Engineer: An arginine in a proline-rich loop marks this site on the target, a bacterial CheW-like domain protein.

The target's sequence is: MTDLVLVFALGGRRAALPTDVLHSVVELDAVCPIPRAPEFVLGLSALRSHTLTVVDAAAALGIAAPRAAVEGSRAAIVDFEGHRYALVVDSIDDVAERLSEPTPVPGETGPGWQRASEGLIETARGPAMLLSLGALIAGPGAMAA

The starting minibinder is: SREEEVELLLKGIGEQMERYFERNIESPLERAEEAGDRERARRWREKAEEYEERMEEAKREYEEQKRRMRREARR

Co-folded model of the target and the binder:
Amino acid sequence: MTDLVLVFALGGRRAALPTDVLHSVVELDAVCPIPRAPEFVLGLSALRSHTLTVVDAAAALGIAAPRAAVEGSRAAIVDFEGHRYALVVDSIDDVAERLSEPTPVPGETGPGWQRASEGLIETARGPAMLLSLGALIAGPGAMAA
Amino acid sequence: SREEEVELLLKGIGEQMERYFERNIESPLERAEEAGDRERARRWREKAEEYEERMEEAKREYEEQKRRMRREARR
């Protein structure tokens, strides 16, 4: 059970996050922009009596421009440092068993994946890039400070 | 209700604007000052001047957004 990950597609690759940080998968409603937020932060959405910070994961990796419209998309709801985020990805697959520890990713992946990936893991649904949630949410400019 | 949802969102937006300023300016400046690194602290103070214009613009955008969202919720 502690070895379960959410598997999803991101930037044309299979990616994974531990279910320990995963609250749910929901269909997003309207997203309200936050003035002058980083471009990969699409805005806030409401869920029940809480707000979700909506993050475009590909943009947070620096591998795509932020999406213009995400209402109706499924997003992974995760908790990080006391805040709840909705991660918008290419598509959400399913929860799967993690079968290995991370290993170095062969080949060139680019600075975004190098920053945010902990390595390649095997899952019951195939190999996947294990993401560091904190590194992902920090975005492309995190090392500049 | 729609009005309650709008107020929740507006509160959240305001809080995130403050959080991003703290992360991008105040925290780095505080760290430089605590470390006694006078050159780094000076550089961050200079960046703070640049961010004041950005923050003032963001506040104007936020006030416009508040008016718009509140108006729409009353319809």

Analyst: Every structure and outcome here is predicted, with no binding measurements behind it. The binder's first helix lies across that loop and nearby strands, and its second also meets the loop.

Engineer: Do the binder edits Leu8 to Tyr, Arg54 to Glu and Ala58 to Ile weaken predicted binding?

Analyst: Yes, greatly. Leu8, in the first helix, originally rests against target Ser49, His50 and Thr51, while Arg54 and Ala58, in the second, sit by target Arg36. Removing a like-charge pairing sounds helpful, but no reliable bound arrangement emerges, and the cause is unresolved.

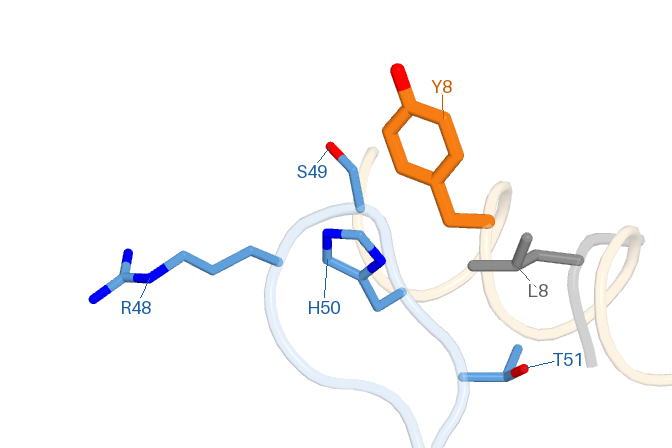
Leu8 to Tyr near target Ser49, His50 and Thr51, with the old side chain gray, the new orange and target residues blue. Dashes in these pictures mark polar contacts in a single prediction; the discussion ignores those that don't recur across predictions.

Engineer: Would Glu5 to Lys, Leu9 to Met and Gln65 to Val make a weaker binder?

Analyst: Yes, far weaker in the prediction. Beforehand, Glu5 touches target Ala46, Leu9 covers target Leu44 through Ala46, and Gln65 hydrogen-bonds to the backbone of target Pro33. Valine cannot make that side-chain bond, but the binder's placement becomes too uncertain to show what fails.

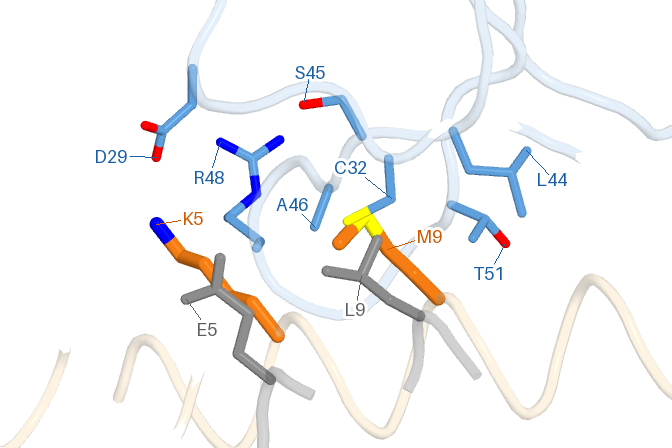
Leu9 to Met and Glu5 to Lys near target Leu44, Ser45 and Ala46.

Engineer: Is Arg19 to Tyr a gain-of-affinity edit?

Analyst: Yes, predicted affinity improves, and this becomes the working design. The first-helix arginine touches target His83 and hydrogen-bonds to target Tyr85, whereas the tyrosine makes no lasting contact. Binder Arg23 gains a hydrogen bond to the backbone of target Ala138, so the benefit may be indirect.

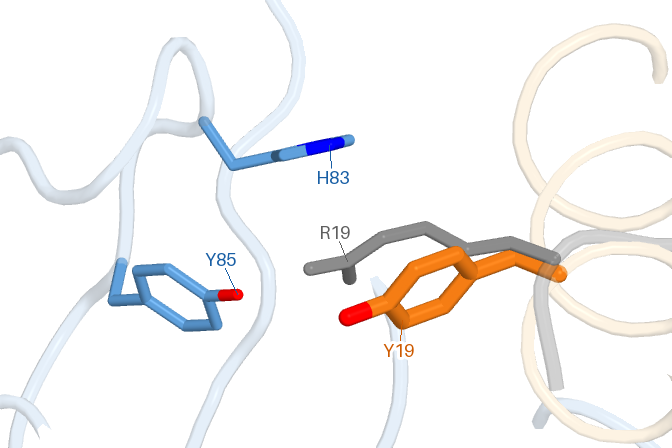
Arg19 to Tyr beside target His83 and Tyr85.

Engineer: True or false: with Leu8 to Tyr, Arg54 to Tyr and Met69 to Phe, predicted binding falls below the working design's.

Analyst: True, far below. The original residues touch target Ser49 through Thr51, Arg36 and Cys32, respectively. The aromatic replacements leave no dependable placement. Both trials containing Tyr8 fare badly, suggesting crowding, though neither isolates it.

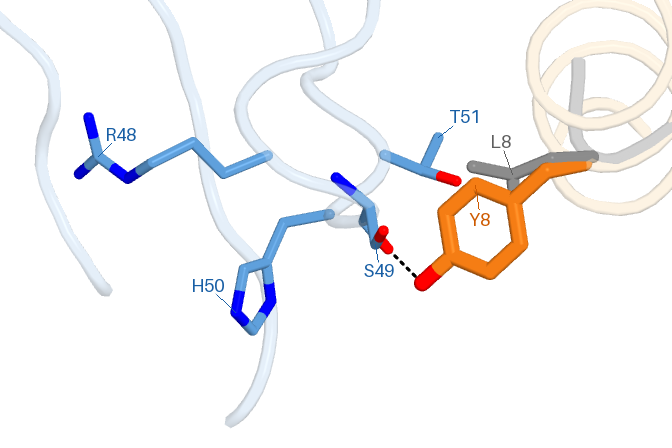
Leu8 to Tyr beside target Arg48 through Thr51.

Engineer: Does Arg31 to Asn weaken binding?

Analyst: No, predicted binding is about the same. Neither side chain at this first-helix position steadily touches the target, which probably explains the indifference. Arg31 stays.

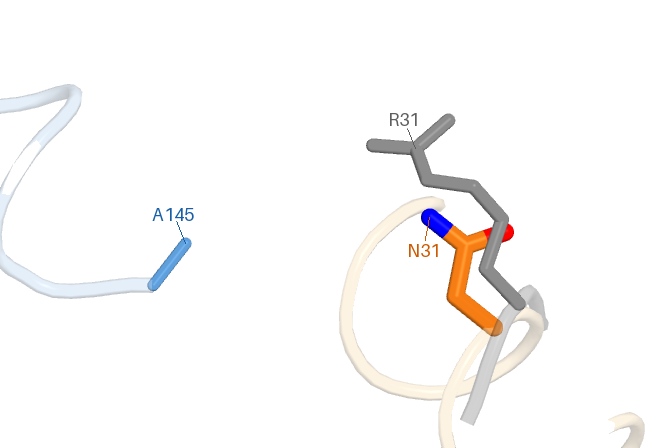
Arg31 to Asn, shown with target Ala145.

Engineer: Can you tell me whether Tyr20 to Leu with Arg23 to Phe makes a weaker binder?

Analyst: Much stronger, in fact, as modelled, and both first-helix edits are kept. Leu20 retains tyrosine's contacts with target Pro38 and Val41, losing Ala37. Phe23 trades arginine's hydrogen bond for packing against target Phe80, Ile137 and Ala138, a nonpolar patch that plausibly suits a ring. Binder Gln16 also gains hydrogen bonds to target Thr53 and His83, and binder Tyr19 meets that histidine. Neither edit earns sole credit.

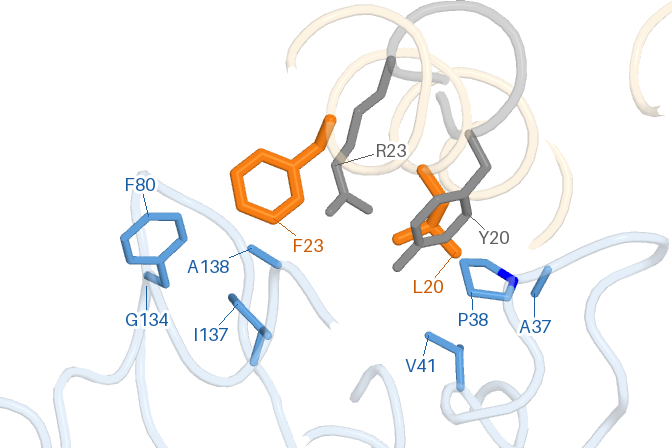
Tyr20 to Leu and Arg23 to Phe among target Pro38, Val41, Phe80, Ile137 and Ala138.

Engineer: Do Gln16 to Glu, Asn24 to Leu and Ala58 to Gly raise affinity?

Analyst: Yes, predicted affinity improves, and all three carry forward. In the first helix, Glu16 keeps glutamine's hydrogen bonds and contact with target Ile34, adding packing against target Leu44, Thr53 and His83. Leu24 still touches target Pro38, but swaps hydrogen bonds to the target backbone at Ile137 and Ala138 for packing against Phe40 and Ala138. Gly58 only grazes target Arg36, where alanine rests against it. Broader packing may explain the joint gain, although binder Leu8 and Leu9 lose some contacts.

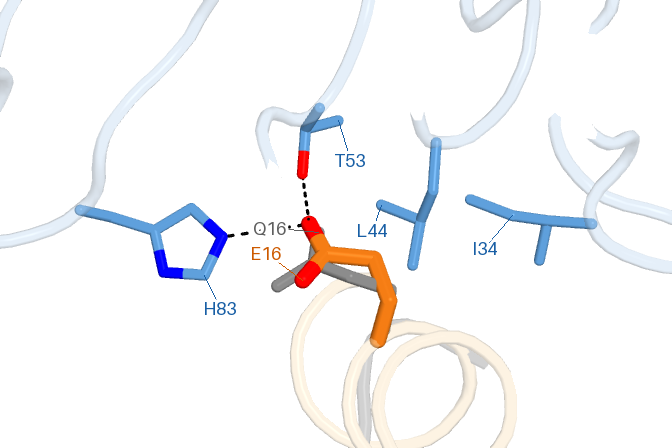
Gln16 to Glu among target Ile34, Leu44, Thr53 and His83.

Engineer: True or false: Glu16 to Tyr with Gly58 to Tyr binds less well than the working design.

Analyst: True, predicted binding is far poorer. Bulky rings replace a glutamate fitted against target Thr53 and His83 and a glycine skimming target Pro35 and Arg36. Crowding is plausible, but there is no trustworthy complex to inspect.

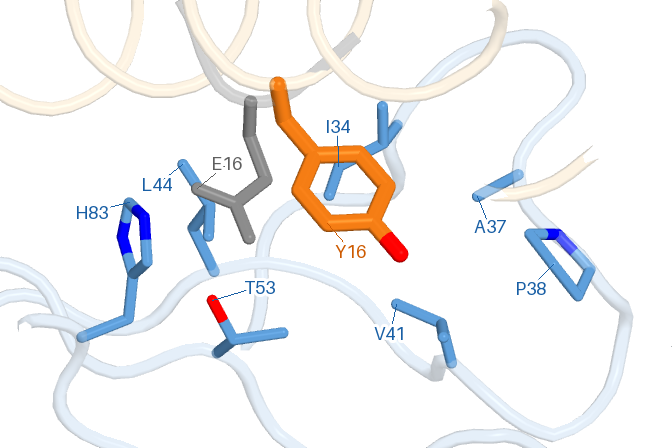
Glu16 to Tyr among target Ile34, Leu44, Thr53 and His83.

Engineer: Does Lys47 to Thr make the binder weaker?

Analyst: Yes, much weaker by prediction. Lys47 reaches from the second helix to hydrogen-bond with the backbone of target Gly141, while threonine has no persistent contact. As this edit comes alone, it suggests that lysine's long reach matters.

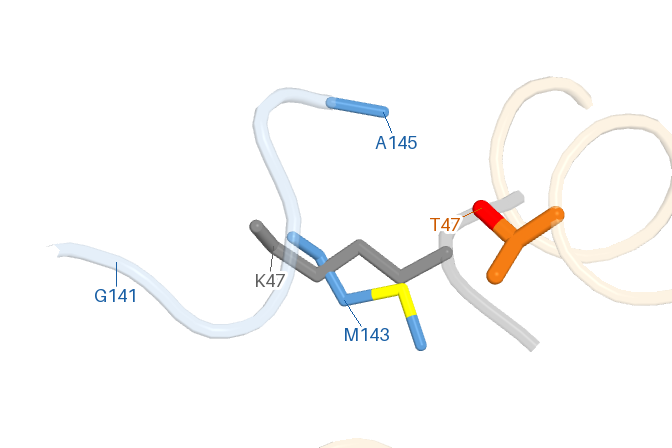
Lys47 to Thr near target Gly141, Met143 and Ala145.

Engineer: Might Tyr19 to Arg with Tyr51 to Leu weaken binding?

Analyst: Yes, computed binding drops sharply. Arg19 preserves tyrosine's contacts with target His83 and Tyr85 and adds a hydrogen bond to the histidine. In the second helix, Leu51 loses tyrosine's contact with target Pro38. Aromatic rings pack well against proline, so that loss may matter, but this trial also reverses an earlier gain at position 19.

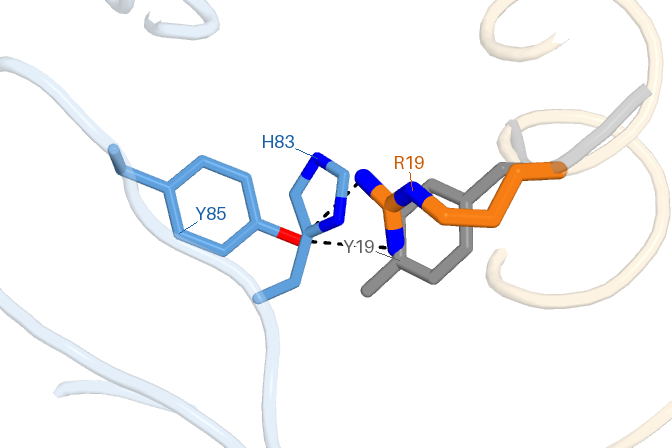
Tyr19 to Arg beside target His83 and Tyr85.

Engineer: Is there an affinity gain from Glu16 to Gln, Tyr19 to Arg and Gly58 to Ala?

Analyst: No, predicted affinity falls greatly. Gln16 keeps the hydrogen bonds to target Thr53 and His83 but loses glutamate's packing. Arg19 matches tyrosine's contacts, and Ala58 meets target Pro35 and Arg36 more fully than glycine. Retaining these hydrogen bonds appears insufficient, though no edit is isolated.

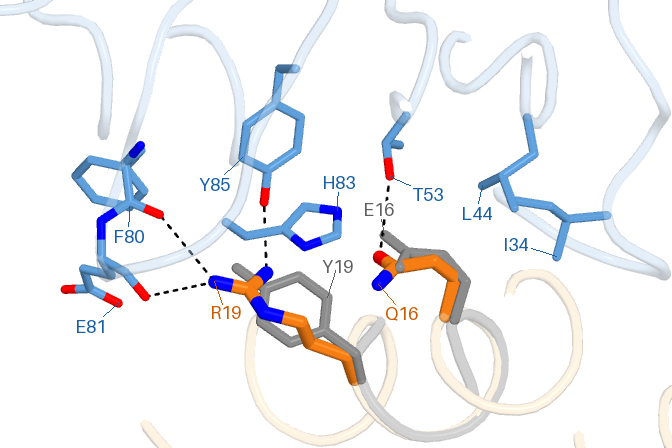
Glu16 to Gln and Tyr19 to Arg near target Thr53, His83 and Tyr85.

Engineer: True or false: Gly12 to Ala, Met17 to Leu and Lys47 to Arg leave binding weaker than the working design's.

Analyst: True, the predicted loss is large. In the first helix, Gly12 only brushes target Leu44, whereas alanine meets target Thr51. Position 17 shifts from target Pro35 to Ile34. Arg47 keeps the bond to target Gly141 and adds contact with target Met143. These contacts alone do not explain the loss.

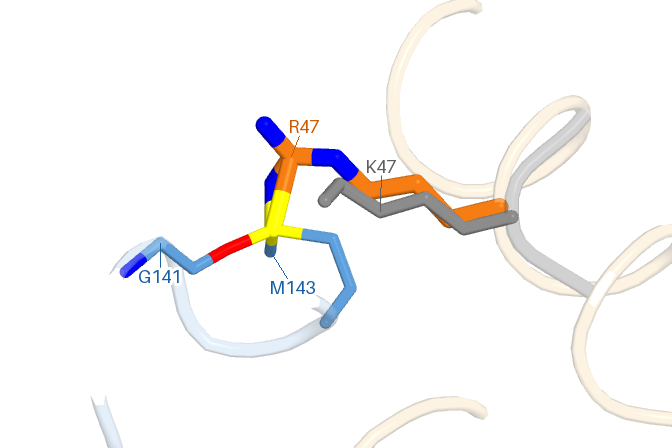
Lys47 to Arg beside target Gly141 and Met143.

Engineer: Do Gly12 to Ala, Met17 to Leu and Ser27 to Arg weaken binding?

Analyst: Yes, severely, as modelled. Ala12 and Leu17 again meet target Thr51 and Ile34. Arg27 forms a salt bridge with target Glu81, where serine has no stable partner. The shared edits are suspects, and the new charge pair does not rescue the design.

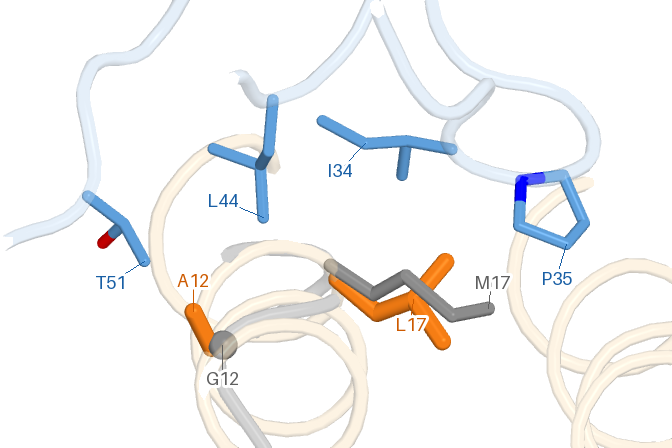
Met17 to Leu and Gly12 to Ala near target Ile34, Pro35, Leu44 and Thr51.

Engineer: Would Gly12 to Ala, Tyr19 to Phe and Glu56 to Arg give a weaker binder?

Analyst: Yes, it is expected to be far weaker. Without the hydroxyl, Phe19 loses the hydrogen bond to target Tyr85, though it touches target Phe80, Glu81 and His83. Ala12 again meets target Thr51, and neither residue at second-helix position 56 engages the target steadily. Binder Ile13 and Glu16 lose contact with target Cys32 and Leu44, respectively, so the hydroxyl cannot be singled out.

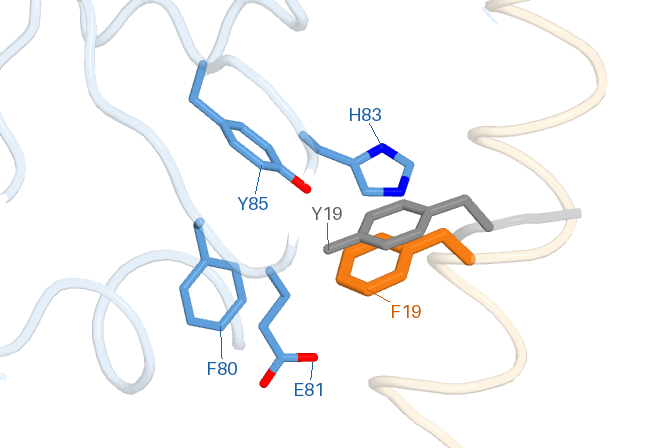
Tyr19 to Phe among target Phe80, Glu81, His83 and Tyr85.

Engineer: Do Ile13 to Lys, Glu16 to Lys and Glu61 to Gln raise affinity?

Analyst: No, predicted affinity falls greatly, with no reliable placement. In the working design, Ile13 lies against target Cys32, Ile34 and Leu44, Glu16 bonds to target Thr53 and His83, and Glu61, in the second helix, pairs with target Arg36. Burying lysines and losing a salt bridge could each hurt.

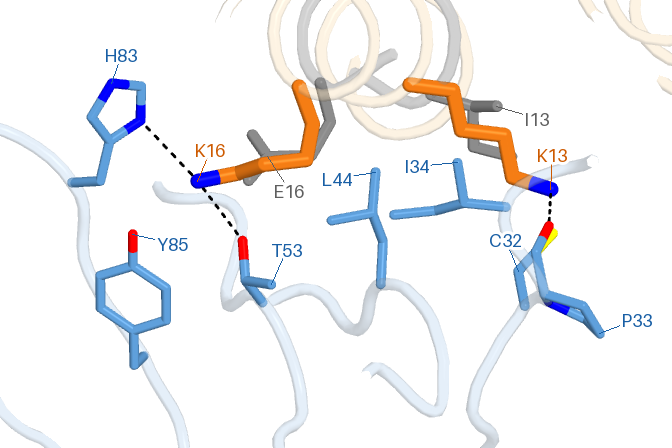
Glu16 to Lys and Ile13 to Lys near target Cys32, Ile34, Leu44, Thr53 and His83.

Engineer: True or false: with Gly12 to Ala alone, the binder holds the target less well than the working design does.

Analyst: True, predicted binding is weaker, so glycine stays. The added methyl meets target Thr51 and binder Arg40 reaches target Ala145, but binder Ile13 loses target Cys32. Glycine, which just skims target Leu44, may let the helix settle closer. The loss is smaller than in the combinations containing Ala12, suggesting their other edits also cost something.

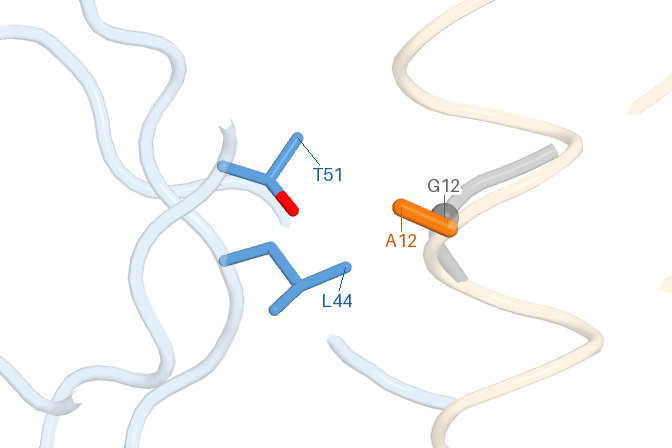
Gly12 to Ala beside target Leu44 and Thr51.

Engineer: Which design is best overall?

Analyst: The one carrying Glu16, Tyr19, Leu20, Phe23, Leu24 and Gly58, predicted to bind far better than the start: SREEEVELLLKGIGEEMEYLFEFLIESPLERAEEAGDRERARRWREKAEEYEERMEEGKREYEEQKRRMRREARR

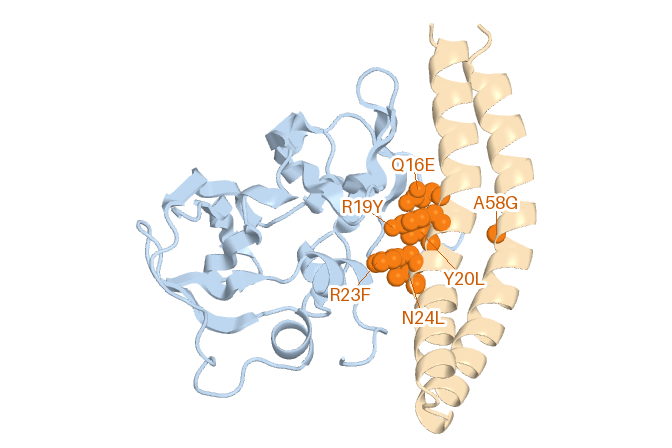
The final complex, with the target pale blue, the binder pale orange and changed side chains as orange spheres.

Engineer: What does this target want from a binder?

Analyst: The predictions favor nonpolar binder residues at 13, 20, 23 and 24, with Glu16 bonding to target Thr53 and His83 and Tyr19 to target Tyr85. On the second helix, they favor Lys47 reaching target Gly141, alongside Tyr51 against target Pro38 and Glu57 and Glu61 paired with target Arg36. They argue against alanine at 12, threonine at 47 and, less certainly, tyrosine at 8, bulk at 58 and lysine at 13 or 16.